The chemical problem at this site was how to cover a mostly hydrophobic patch, where a helix lies beside beta strands, while accommodating the polar side chains and backbone groups around it. The target was a CRISPR-associated endoribonuclease from Prevotellaceae, possibly a single domain of it, and the binder was an 82-residue minibinder. All structures and binding changes were computed, and none was measured in the lab.

Target sequence: MRFKITFRIDRRQGDCLPINYQYEQSAVIYKILSNADKAYSAWLHDNGFQLDNGKHFKLFCYSRFQFEKYRIMRDRKCINVIEDKIEWYVSFLPEKSTAEFVHGLFANQHVVIGNKDYRVALDVVGIEALSSKPLEDAMTFRVNSSICIREKKDNRVQYLSPLDNHYREGLLKGLLARYESFYGCPFMGDISSFGFELLTHKPKSVLITIKADTPEQTRVRGYRYDFRLKAPIELMKIAYEGGLGELCSQGFGFIENK

Starting binder: LSRAEKIQMLIEVLRRAIEKQRAKGNEKGAEDLESYIKALKEAGGDPEAILEALEKVLEFFLSHPVDPEDFKEAIRLLYEIR

Here is the predicted structure of the unmutated complex.
């Protein structure tokens, strides 16, 4: 299920976010879940939905913050939030994650996001449960938060462009893995008609730094574009509610109906 | 809208949910929702009594199959009243 959260910034703790705030957004989700159920939040963070091969999935995704007005200050590595209103979309595939998220926001409507250098306090002023449009086996989407597809070649990780011949296969592989992790069995339906049609001539490349200014810093390349997806409804649900592509629980793969 | 007016709007959502619970044979769920309406009315503007009733309403809507439009409206009102 998807939610639109409306925040108002409380400027007492500052008015700047880290430029790489996407990672800190995931920490906010786990904090909100922990306000309702600490054991569930910890299990989701440390384990999640696992395959026998050791891959695990959290089965949620989220948008970038939607600011009314902001300024990027690259020399300071921050985003200055000029207007008070901030909107955020969050989506969960598991019903328990959905329930604990709503409970967690009801329990505590004050949220702090940032790192040691930059923090903002946010007050929740509105929550909307978004009605799911009926899912179809062919849908048109816009990428909100960039989609990441990785391929290992010559012991190096490469980030595929949506123009790459292997990109569609990478999307399908991820959906099948997440389906199996969630339902506990492989998807047994017909995937022969699975399709990806890029509708953007020049997909925008985005470089995101995760865990910035730490020894665990990682640079991840994703792409933003419009596309048509053909998939069985069961896999379409995974893509829409759980995210599309890789690293969805770290701020990638949030898609919107176009 | 005042807090009292939003509480009346929530009570109307709960009345619709009661009818739908009874229509599918969930008499226990309907009785639980009636008790939450009673608690909201008896709260008399007491913030702690209102919050306690809102928490019970929230728990019901998250743990039971309900009409999607009633769910959407109840969630919005619960946060606006809180």
């Amino acid at each position: 299920m998807r939610f639109k959260i409306t925040f108002r910034i409380d400027r007492r703790q500052g008015d700047c976010l880290p430029i790489n705030y996407q990672y800190e957004q995931s920490a906010v989700i786990y904090k909100i879940l922990s306000n309702a159920d600490k054991a569930y939040s910890a299990w989701l963070h440390d384990n999640g939905f696992q395959l026998d091969n050791g891959k695990h999935f959290k089965l949620f995704c989220y948008s970038r913050f939607q600011f009314e007005k902001y300024r990027i200050m690259r020399d300071r590595k921050c985003i200055n939030v000029i207007e008070d209103k901030i909107e955020w979309y969050v989506s969960f595939l598991p019903e328990k994650s959905t329930a604990e998220f709503v409970h967690g926001l009801f329990a505590n409507q004050h949220v702090v996001i940032g790192n040691k250098d930059y923090r903002v306090a946010l007050d929740v002023v509105g929550i909307e449960a978004l009605s799911s449009k009926p899912l179809e086996d062919a849908m048109t989407f816009r990428v909100n938060s960039s989609i990441c597809i990785r391929e290992k070649k010559d012991n190096r990780v490469q980030y595929l462009s949506p123009l790459d011949n292997h990109y569609r296969e990478g999307l399908l592989k991820g959906l099948l893995a997440r389906y199996e992790s969630f339902y506990g069995c492989p998807f047994m339906g017909d995937i022969s008609s699975f399709g990806f049609e890029l509708l953007t001539h020049k997909p925008k490349s985005v470089l995101i730094t995760i865990k910035a200014d730490t020894p665990e810093q990682t640079r991840v390349r994703g792409y933003r574009y419009d596309f048509r997806l053909k998939a069985p409804i069961e896999l379409m649900k995974i893509a829409y509610e759980g995210g599309l592509g890789e690293l969805c629980s770290q701020g990638f793969g949030f898609i919107e109906n176009k | 809208l005042s807090r009292a007016e939003k509480i009346q709007m929530l009570i109307e959502v709960l009345r619709r949910a009661i009818e739908k619970q009874r229509a599918k044979g969930n008499e226990k769920g309907a009785e639980d929702l009636e008790s939450y309406i009673k608690a909201l009315k008896e709260a008399g503007g007491d913030p702690e009594a209102i919050l306690e009733a809102l928490e019970k309403v929230l728990e019901f809507f998250l743990s039971h199959p309900v009409d999607p439009e009633d769910f959407k409206e109840a969630i919005r009102l619960l946060y606006e009243i809180r």

In the starting model, Leu51, Leu54, Glu55 and Leu58 of binder helix 3 gathered around target Phe106. Further along, Glu59 hydrogen-bonded to target His103, and Leu62 lay against target Ala99, Val102 and His103. On binder helix 4, Phe71 met target Met1 and Ala129, while Tyr79 rested on target Leu105, Phe106 and Ile127 and hydrogen-bonded to the backbone of Val102 and Phe106. The binder's C-terminal Arg82 hydrogen-bonded to the backbone of target Phe106 and Ala107.

Introducing p.Leu54Glu and p.Glu59His was predicted to lower binding. The mutant had no reliable docked structure, so any explanation is inference. A carboxylate replaced a leucine against target Phe106, a poor match for a nonpolar ring, and the glutamate that bonded to target His103 was removed. The starting binder remained the best design so far.

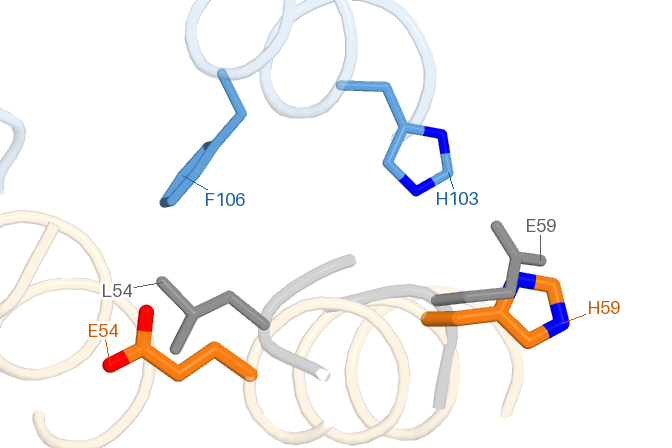
Binder p.Leu54Glu and p.Glu59His beside target His103 and Phe106, with old side chains gray, new ones orange and target residues blue. Dashes in these pictures mark polar contacts in a single prediction; the text goes by what most predictions agree on, which may be fewer bonds.

The modelled effect of p.Leu62Phe, p.Tyr79Arg and p.Arg82Tyr on target engagement was a large reduction, with no dependable pose. Phenylalanine may have crowded the target helix, arginine brought charge to a hydrophobic surface, and tyrosine could hardly copy the terminal arginine's backbone bonds. Their effects could not be separated.

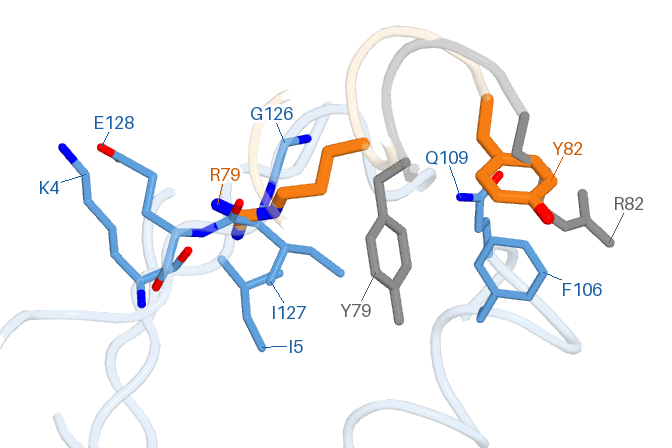
Binder p.Tyr79Arg and p.Arg82Tyr, laid onto the earlier pose, near target Phe106, Gln109 and Ile127.

My read on p.Arg82Asp was a large loss in predicted affinity. Alone, it left the complex without a credible arrangement. Arginine had reached the backbone of target Phe106 and Ala107, where the helix ends and carbonyls probably await hydrogen-bond donors. A short, negative aspartate side chain would supply none.

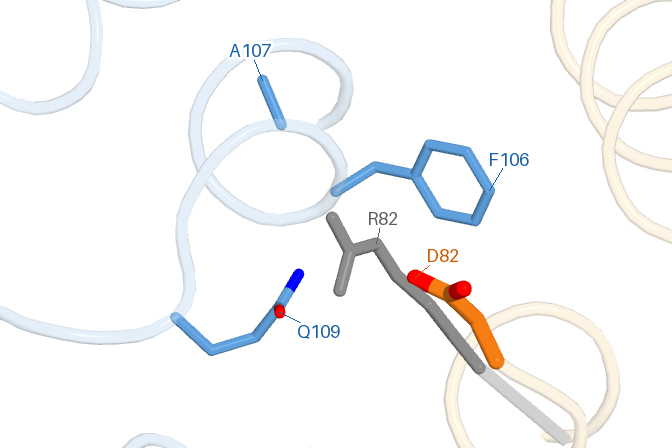
Binder p.Arg82Asp with target Phe106, Ala107 and Gln109.

Introducing p.Leu58Phe and p.Ile75Arg was expected to lower binding sharply, and the mutant could not be placed reliably. Binder Leu58 had fitted against target His103 and Phe106, while Ile75 had grazed target Val102 and Ile127. Extra bulk at the first position or charge at the second could have disrupted the fit.

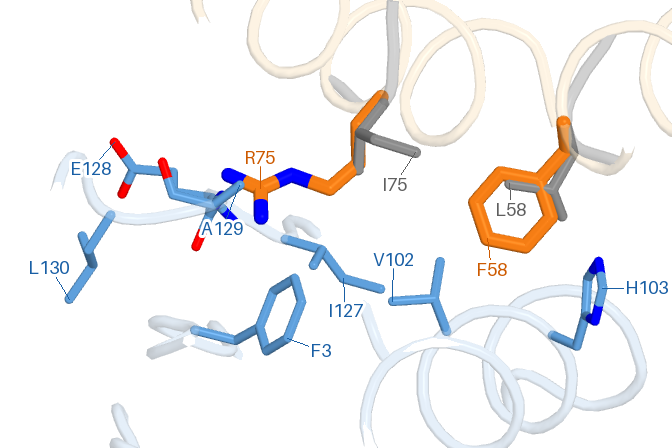
Binder p.Leu58Phe and p.Ile75Arg, laid onto the earlier pose, near target Val102, His103 and Ile127.

With p.Leu51Ile, p.Leu58Phe and p.Lys72Arg, computed engagement fell far below the best design so far, again without a trustworthy pose. Binder Lys72 had only brushed target Ala129 and Ser131, and arginine kept its charge. Suspicion fell more on reshaping the leucines around target Phe106, especially as p.Leu58Phe had now appeared in two poorly faring mutants.

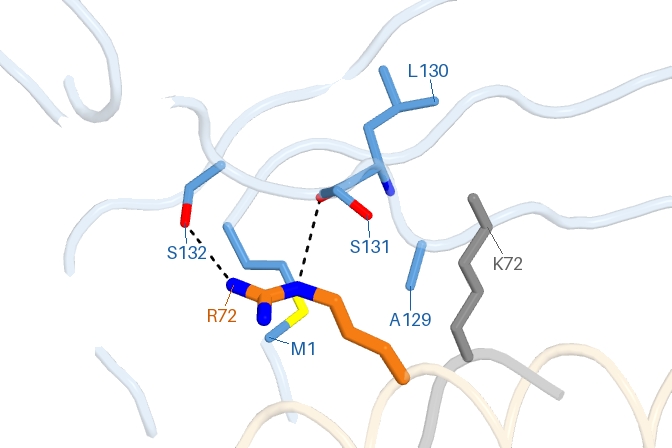
Binder p.Lys72Arg near target Ala129, Leu130 and Ser131.

I read p.Pro65Glu with p.Leu78Ala as a gain in predicted affinity. Binder position 65, in a loop, had no lasting target contact either way, and alanine at 78 skimmed target Phe106 as leucine had. Elsewhere, target His103 gained a hydrogen bond from Glu55 and packing from Glu59 but lost Leu58. The mutated residues' own contacts did not explain the gain. Both mutations were carried forward.

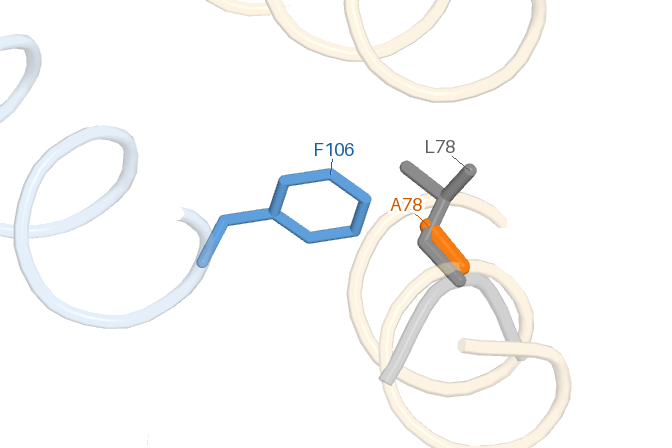
Binder p.Leu78Ala beside target Phe106.

Introducing p.Lys72Met and p.Tyr79Ser was predicted to weaken binding greatly, leaving the pose unresolved. Binder Lys72 had been resting on target Ala129, and Tyr79 had spanned target Val102, Leu105, Phe106 and Ile127. Serine kept a hydroxyl but lacked the reach and surface of the ring, the likelier source of the loss.

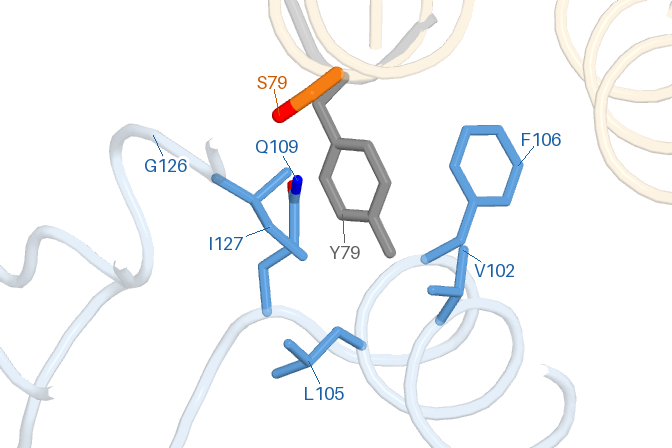
Binder p.Tyr79Ser, laid onto the earlier pose, near target Val102, Leu105, Phe106 and Ile127.

The effect of p.Leu54Ser and p.Glu55Thr on modelled engagement was a steep decline, with no convincing complex. Both original side chains had touched target Phe106, and Glu55 had also bonded to target His103. Short polar replacements probably left the ring less covered, and they also favor helix formation less.

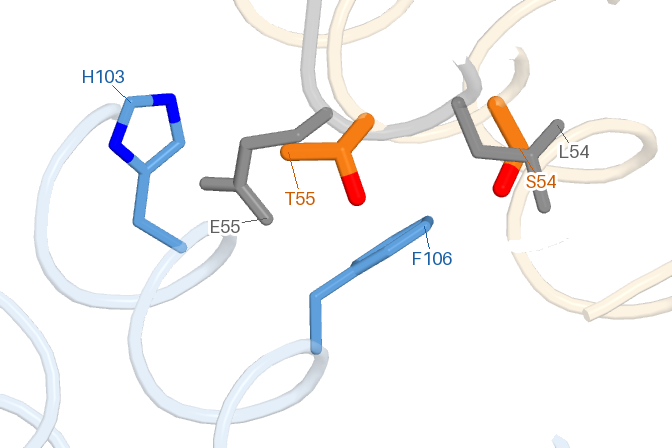
Binder p.Leu54Ser and p.Glu55Thr with target His103 and Phe106.

My reading of p.Leu51Ile, p.Leu62Ile and p.Tyr79Leu was a large drop in expected affinity. Binder Ile51 only grazed target Phe106, and Ile62 kept target Ala99 and Val102 but lost His103. Leu79 touched target Phe106, Gln109 and Ile127, giving up Val102, Leu105 and the tyrosine's backbone bonds.

Binder Pro68 and Ile75 gained contacts, but the bonds from Glu55 to target His103 and from Arg82 to target Gln109 disappeared. All three replacements were hydrophobic, which suggested that shape mattered as well.

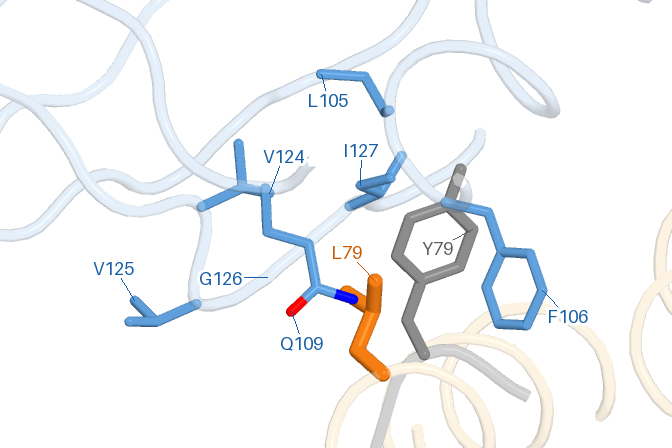
Binder p.Tyr79Leu among target Leu105, Phe106, Gln109 and Ile127.

Introducing p.Lys6Leu, p.Ala78Leu and p.Tyr79Phe was predicted to raise binding. Position 6, on binder helix 1, stayed clear of the target, and the restored Leu78 only skimmed target Phe106. Phe79 retained the packing on target Val102, Leu105, Phe106 and Ile127 without the backbone hydrogen bonds, so the ring apparently mattered more than the hydroxyl. At target His103, Leu58 regained contact and Glu55 lost its bond. This mutant became the best design so far.

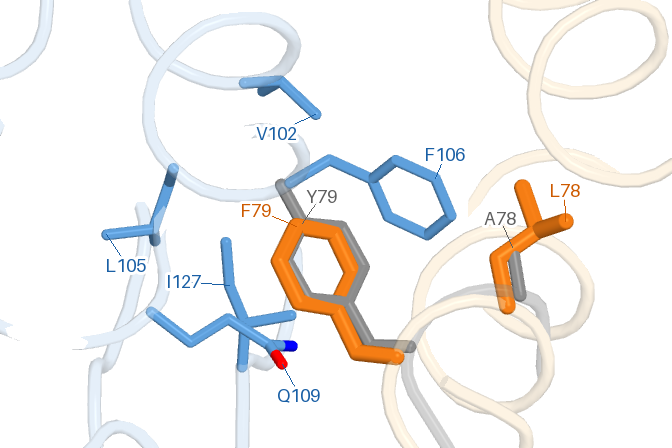
Binder p.Tyr79Phe and p.Ala78Leu with target Val102, Leu105, Phe106 and Ile127.

Under p.Leu54Ile, p.Phe71Met and p.Arg82Tyr, computed engagement was greatly reduced. Binder Ile54 no longer held target Phe106, and Met71 kept target Met1 but lost Ala129. Tyr82 still bonded to the backbone of target Phe106 but gave up Ala107 and Gln109. Binder Leu51 and Glu55 also left Phe106, suggesting that helix 3 had loosened in a way that extra packing by Leu78 and Phe79 could not offset.

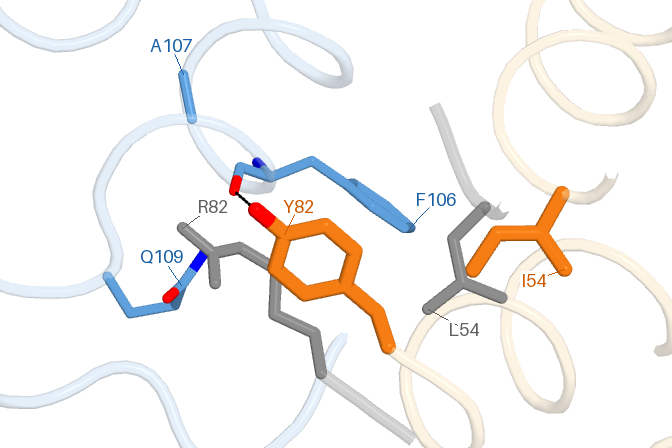
Binder p.Arg82Tyr and p.Leu54Ile near target Phe106, Ala107 and Gln109.

For p.Leu6Lys, p.His64Asn and p.Leu78Ala, I saw no real difference in predicted affinity, and they were not kept. Binder positions 6 and 64 had no stable target contact, position 78 still grazed target Phe106, and Leu58 slipped off target His103. Undoing two of the three previously accepted mutations at no evident cost pointed to Phe79 as the useful one, although p.His64Asn kept the comparison from being clean.

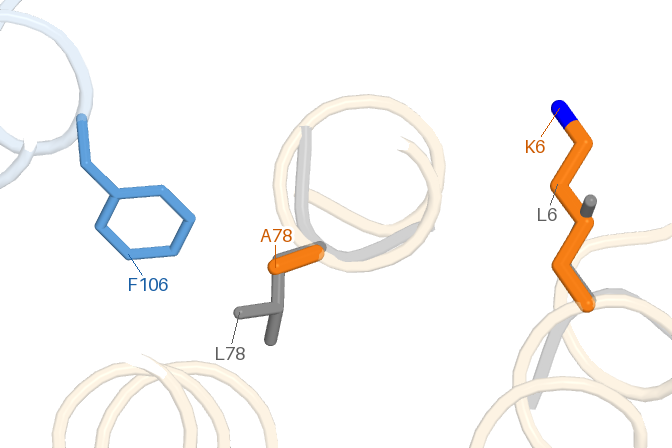
Binder p.Leu78Ala and p.Leu6Lys, with target Phe106.

Introducing p.Glu55Arg, p.Glu59Val and p.Lys72Arg was expected to leave binding intact. Binder Arg55 made only slight contact with target Phe106, Val59 lost the hydrogen bond and packing to target His103, and Arg72 exchanged a salt bridge with target Glu128 for packing on Ala129 and Ser131. These polar interactions seemed dispensable, perhaps because water competes for them, though the changes could have offset one another. The best design so far stayed in place.

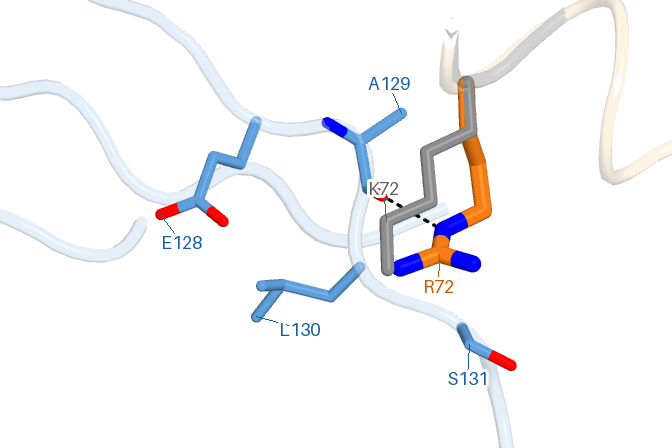
Binder p.Lys72Arg near target Glu128, Ala129 and Ser131.

The modelled effect of p.Glu69Trp and p.Phe71Tyr was reduced engagement. Binder Trp69 lost the glutamate's glancing contact with target Ser131, so its large ring added nothing to the interface. Tyr71 still lay on target Met1 and Ala129, while Glu59 stopped packing on target His103. A hydroxyl may have been unwelcome in nonpolar surroundings, but the contacts gave no clear cause.

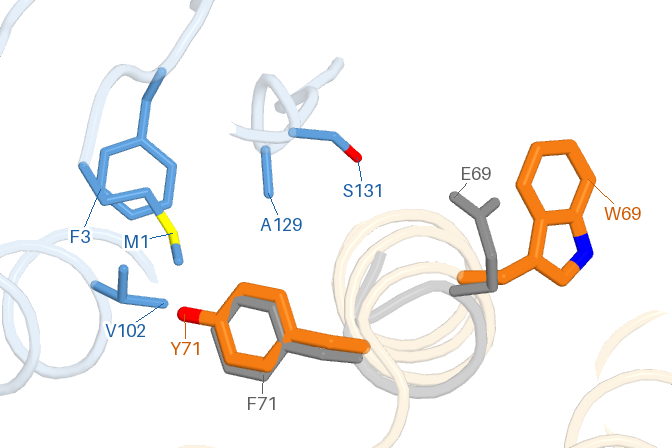
Binder p.Phe71Tyr and p.Glu69Trp near target Met1, Phe3, Ala129 and Ser131.

My read on p.Leu62Met, p.Phe79Gly and p.Arg82Lys was a major loss of predicted affinity, with no reliable pose. Glycine removed the ring that covered the target's hydrophobic patch and may have destabilized binder helix 4. Lysine kept the terminal charge without arginine's broad hydrogen-bonding head, and methionine placed a more flexible chain against the target helix. Any of these could have contributed.

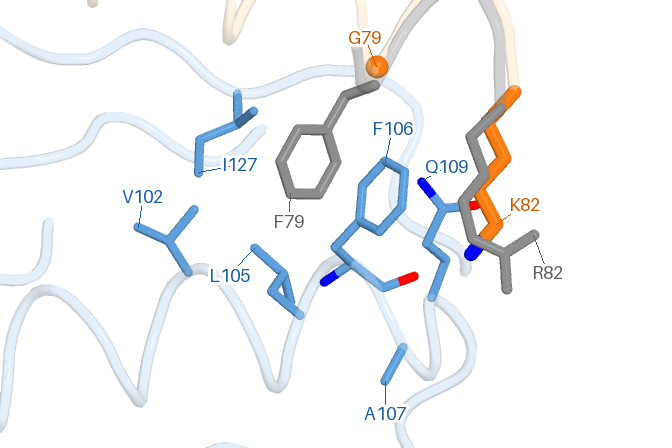
Binder p.Arg82Lys and p.Phe79Gly, laid onto the earlier pose, near target Leu105, Phe106, Ala107 and Ile127.

Introducing p.Leu58Ile was predicted to lower binding. Isoleucine touched target His103 and Phe106 just as leucine had, so the contacts did not account for the loss. Branching next to the backbone may have suited binder helix 3, or the space against the target, less well. Leucine stayed.

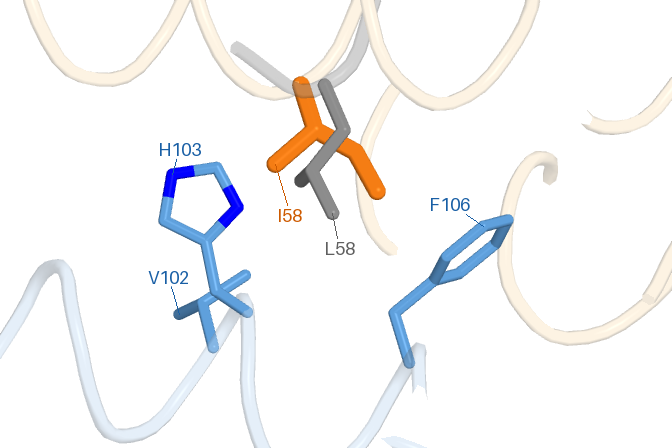
Binder p.Leu58Ile with target Val102, His103 and Phe106.

With p.Leu78Pro, computed engagement improved over the best design so far. Proline packed against target Phe106, which leucine and alanine had only grazed, while binder Leu58 lost target His103. Proline usually disrupts helices, but near the end of helix 4 a small bend may have been tolerable and brought its ring closer to the target. The mutation was carried forward.

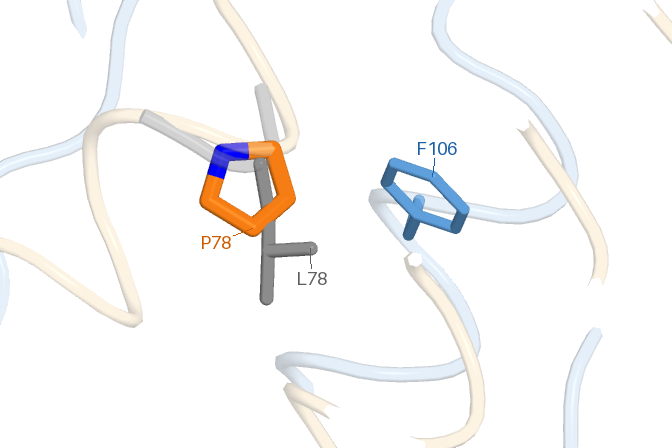
Binder p.Leu78Pro beside target Phe106.

I read p.Glu55Arg, p.Lys72Tyr and p.Arg76Met as a large loss in expected affinity, and no dependable complex emerged. Binder Glu55 had lightly touched target His103 and Phe106, Lys72 had rested on target Ser131, and Arg76 had brushed target Ile127. Such modest contacts explained little. Since Arg55 had been tolerated in an earlier combination, the loss of two positive side chains on helix 4 was a possible cause.

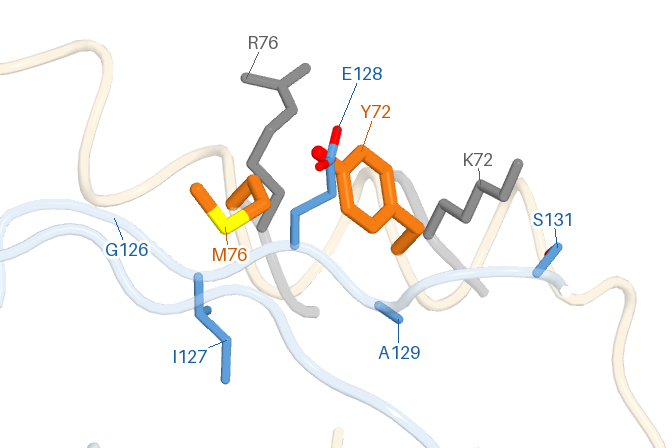
Binder p.Lys72Tyr and p.Arg76Met, laid onto the earlier pose, near target Ile127, Glu128 and Ser131.

The best design overall carried p.Lys6Leu, p.Pro65Glu, p.Leu78Pro and p.Tyr79Phe. It was predicted to bind far better than the starting binder, with a confidently modelled interface.

Final binder: LSRAELIQMLIEVLRRAIEKQRAKGNEKGAEDLESYIKALKEAGGDPEAILEALEKVLEFFLSHEVDPEDFKEAIRLPFEIR

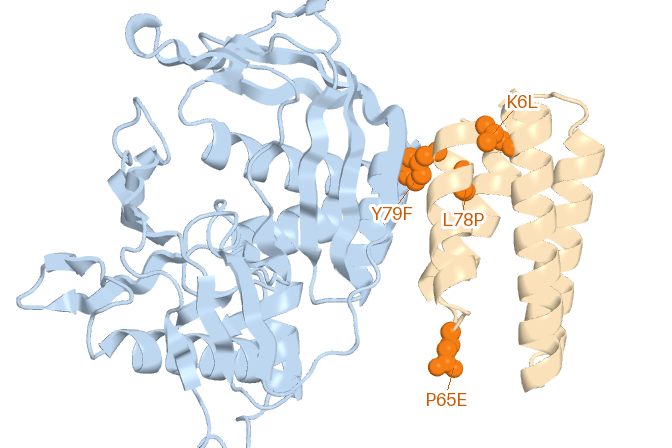
The final complex, with the target pale blue, the binder pale orange and side chains that differ from the start as orange spheres.

The predictions favored a binder that enclosed target Phe106 with closely fitting nonpolar side chains: leucines at 51, 54 and 58, proline at 78 and phenylalanine at 79, the last also covering target Val102, Leu105 and Ile127. Binder Leu62 against the target helix, Phe71 on target Met1 and Ala129, and Ile75 on target Ile127 extended that surface. Arginine was preferred at 82, where it bonded to target Gln109 and the backbone of Phe106 and Ala107. Binder positions 55, 59 and 72 allowed some variation.

The predictions weighed against charged or small polar residues in the hydrophobic center, a nonaromatic residue at 79, an acid at 82, and even conservative replacements of the interface leucines. The evidence was most direct at 58, 78 and 82, where mutations were tested singly, while the other preferences rested on combinations.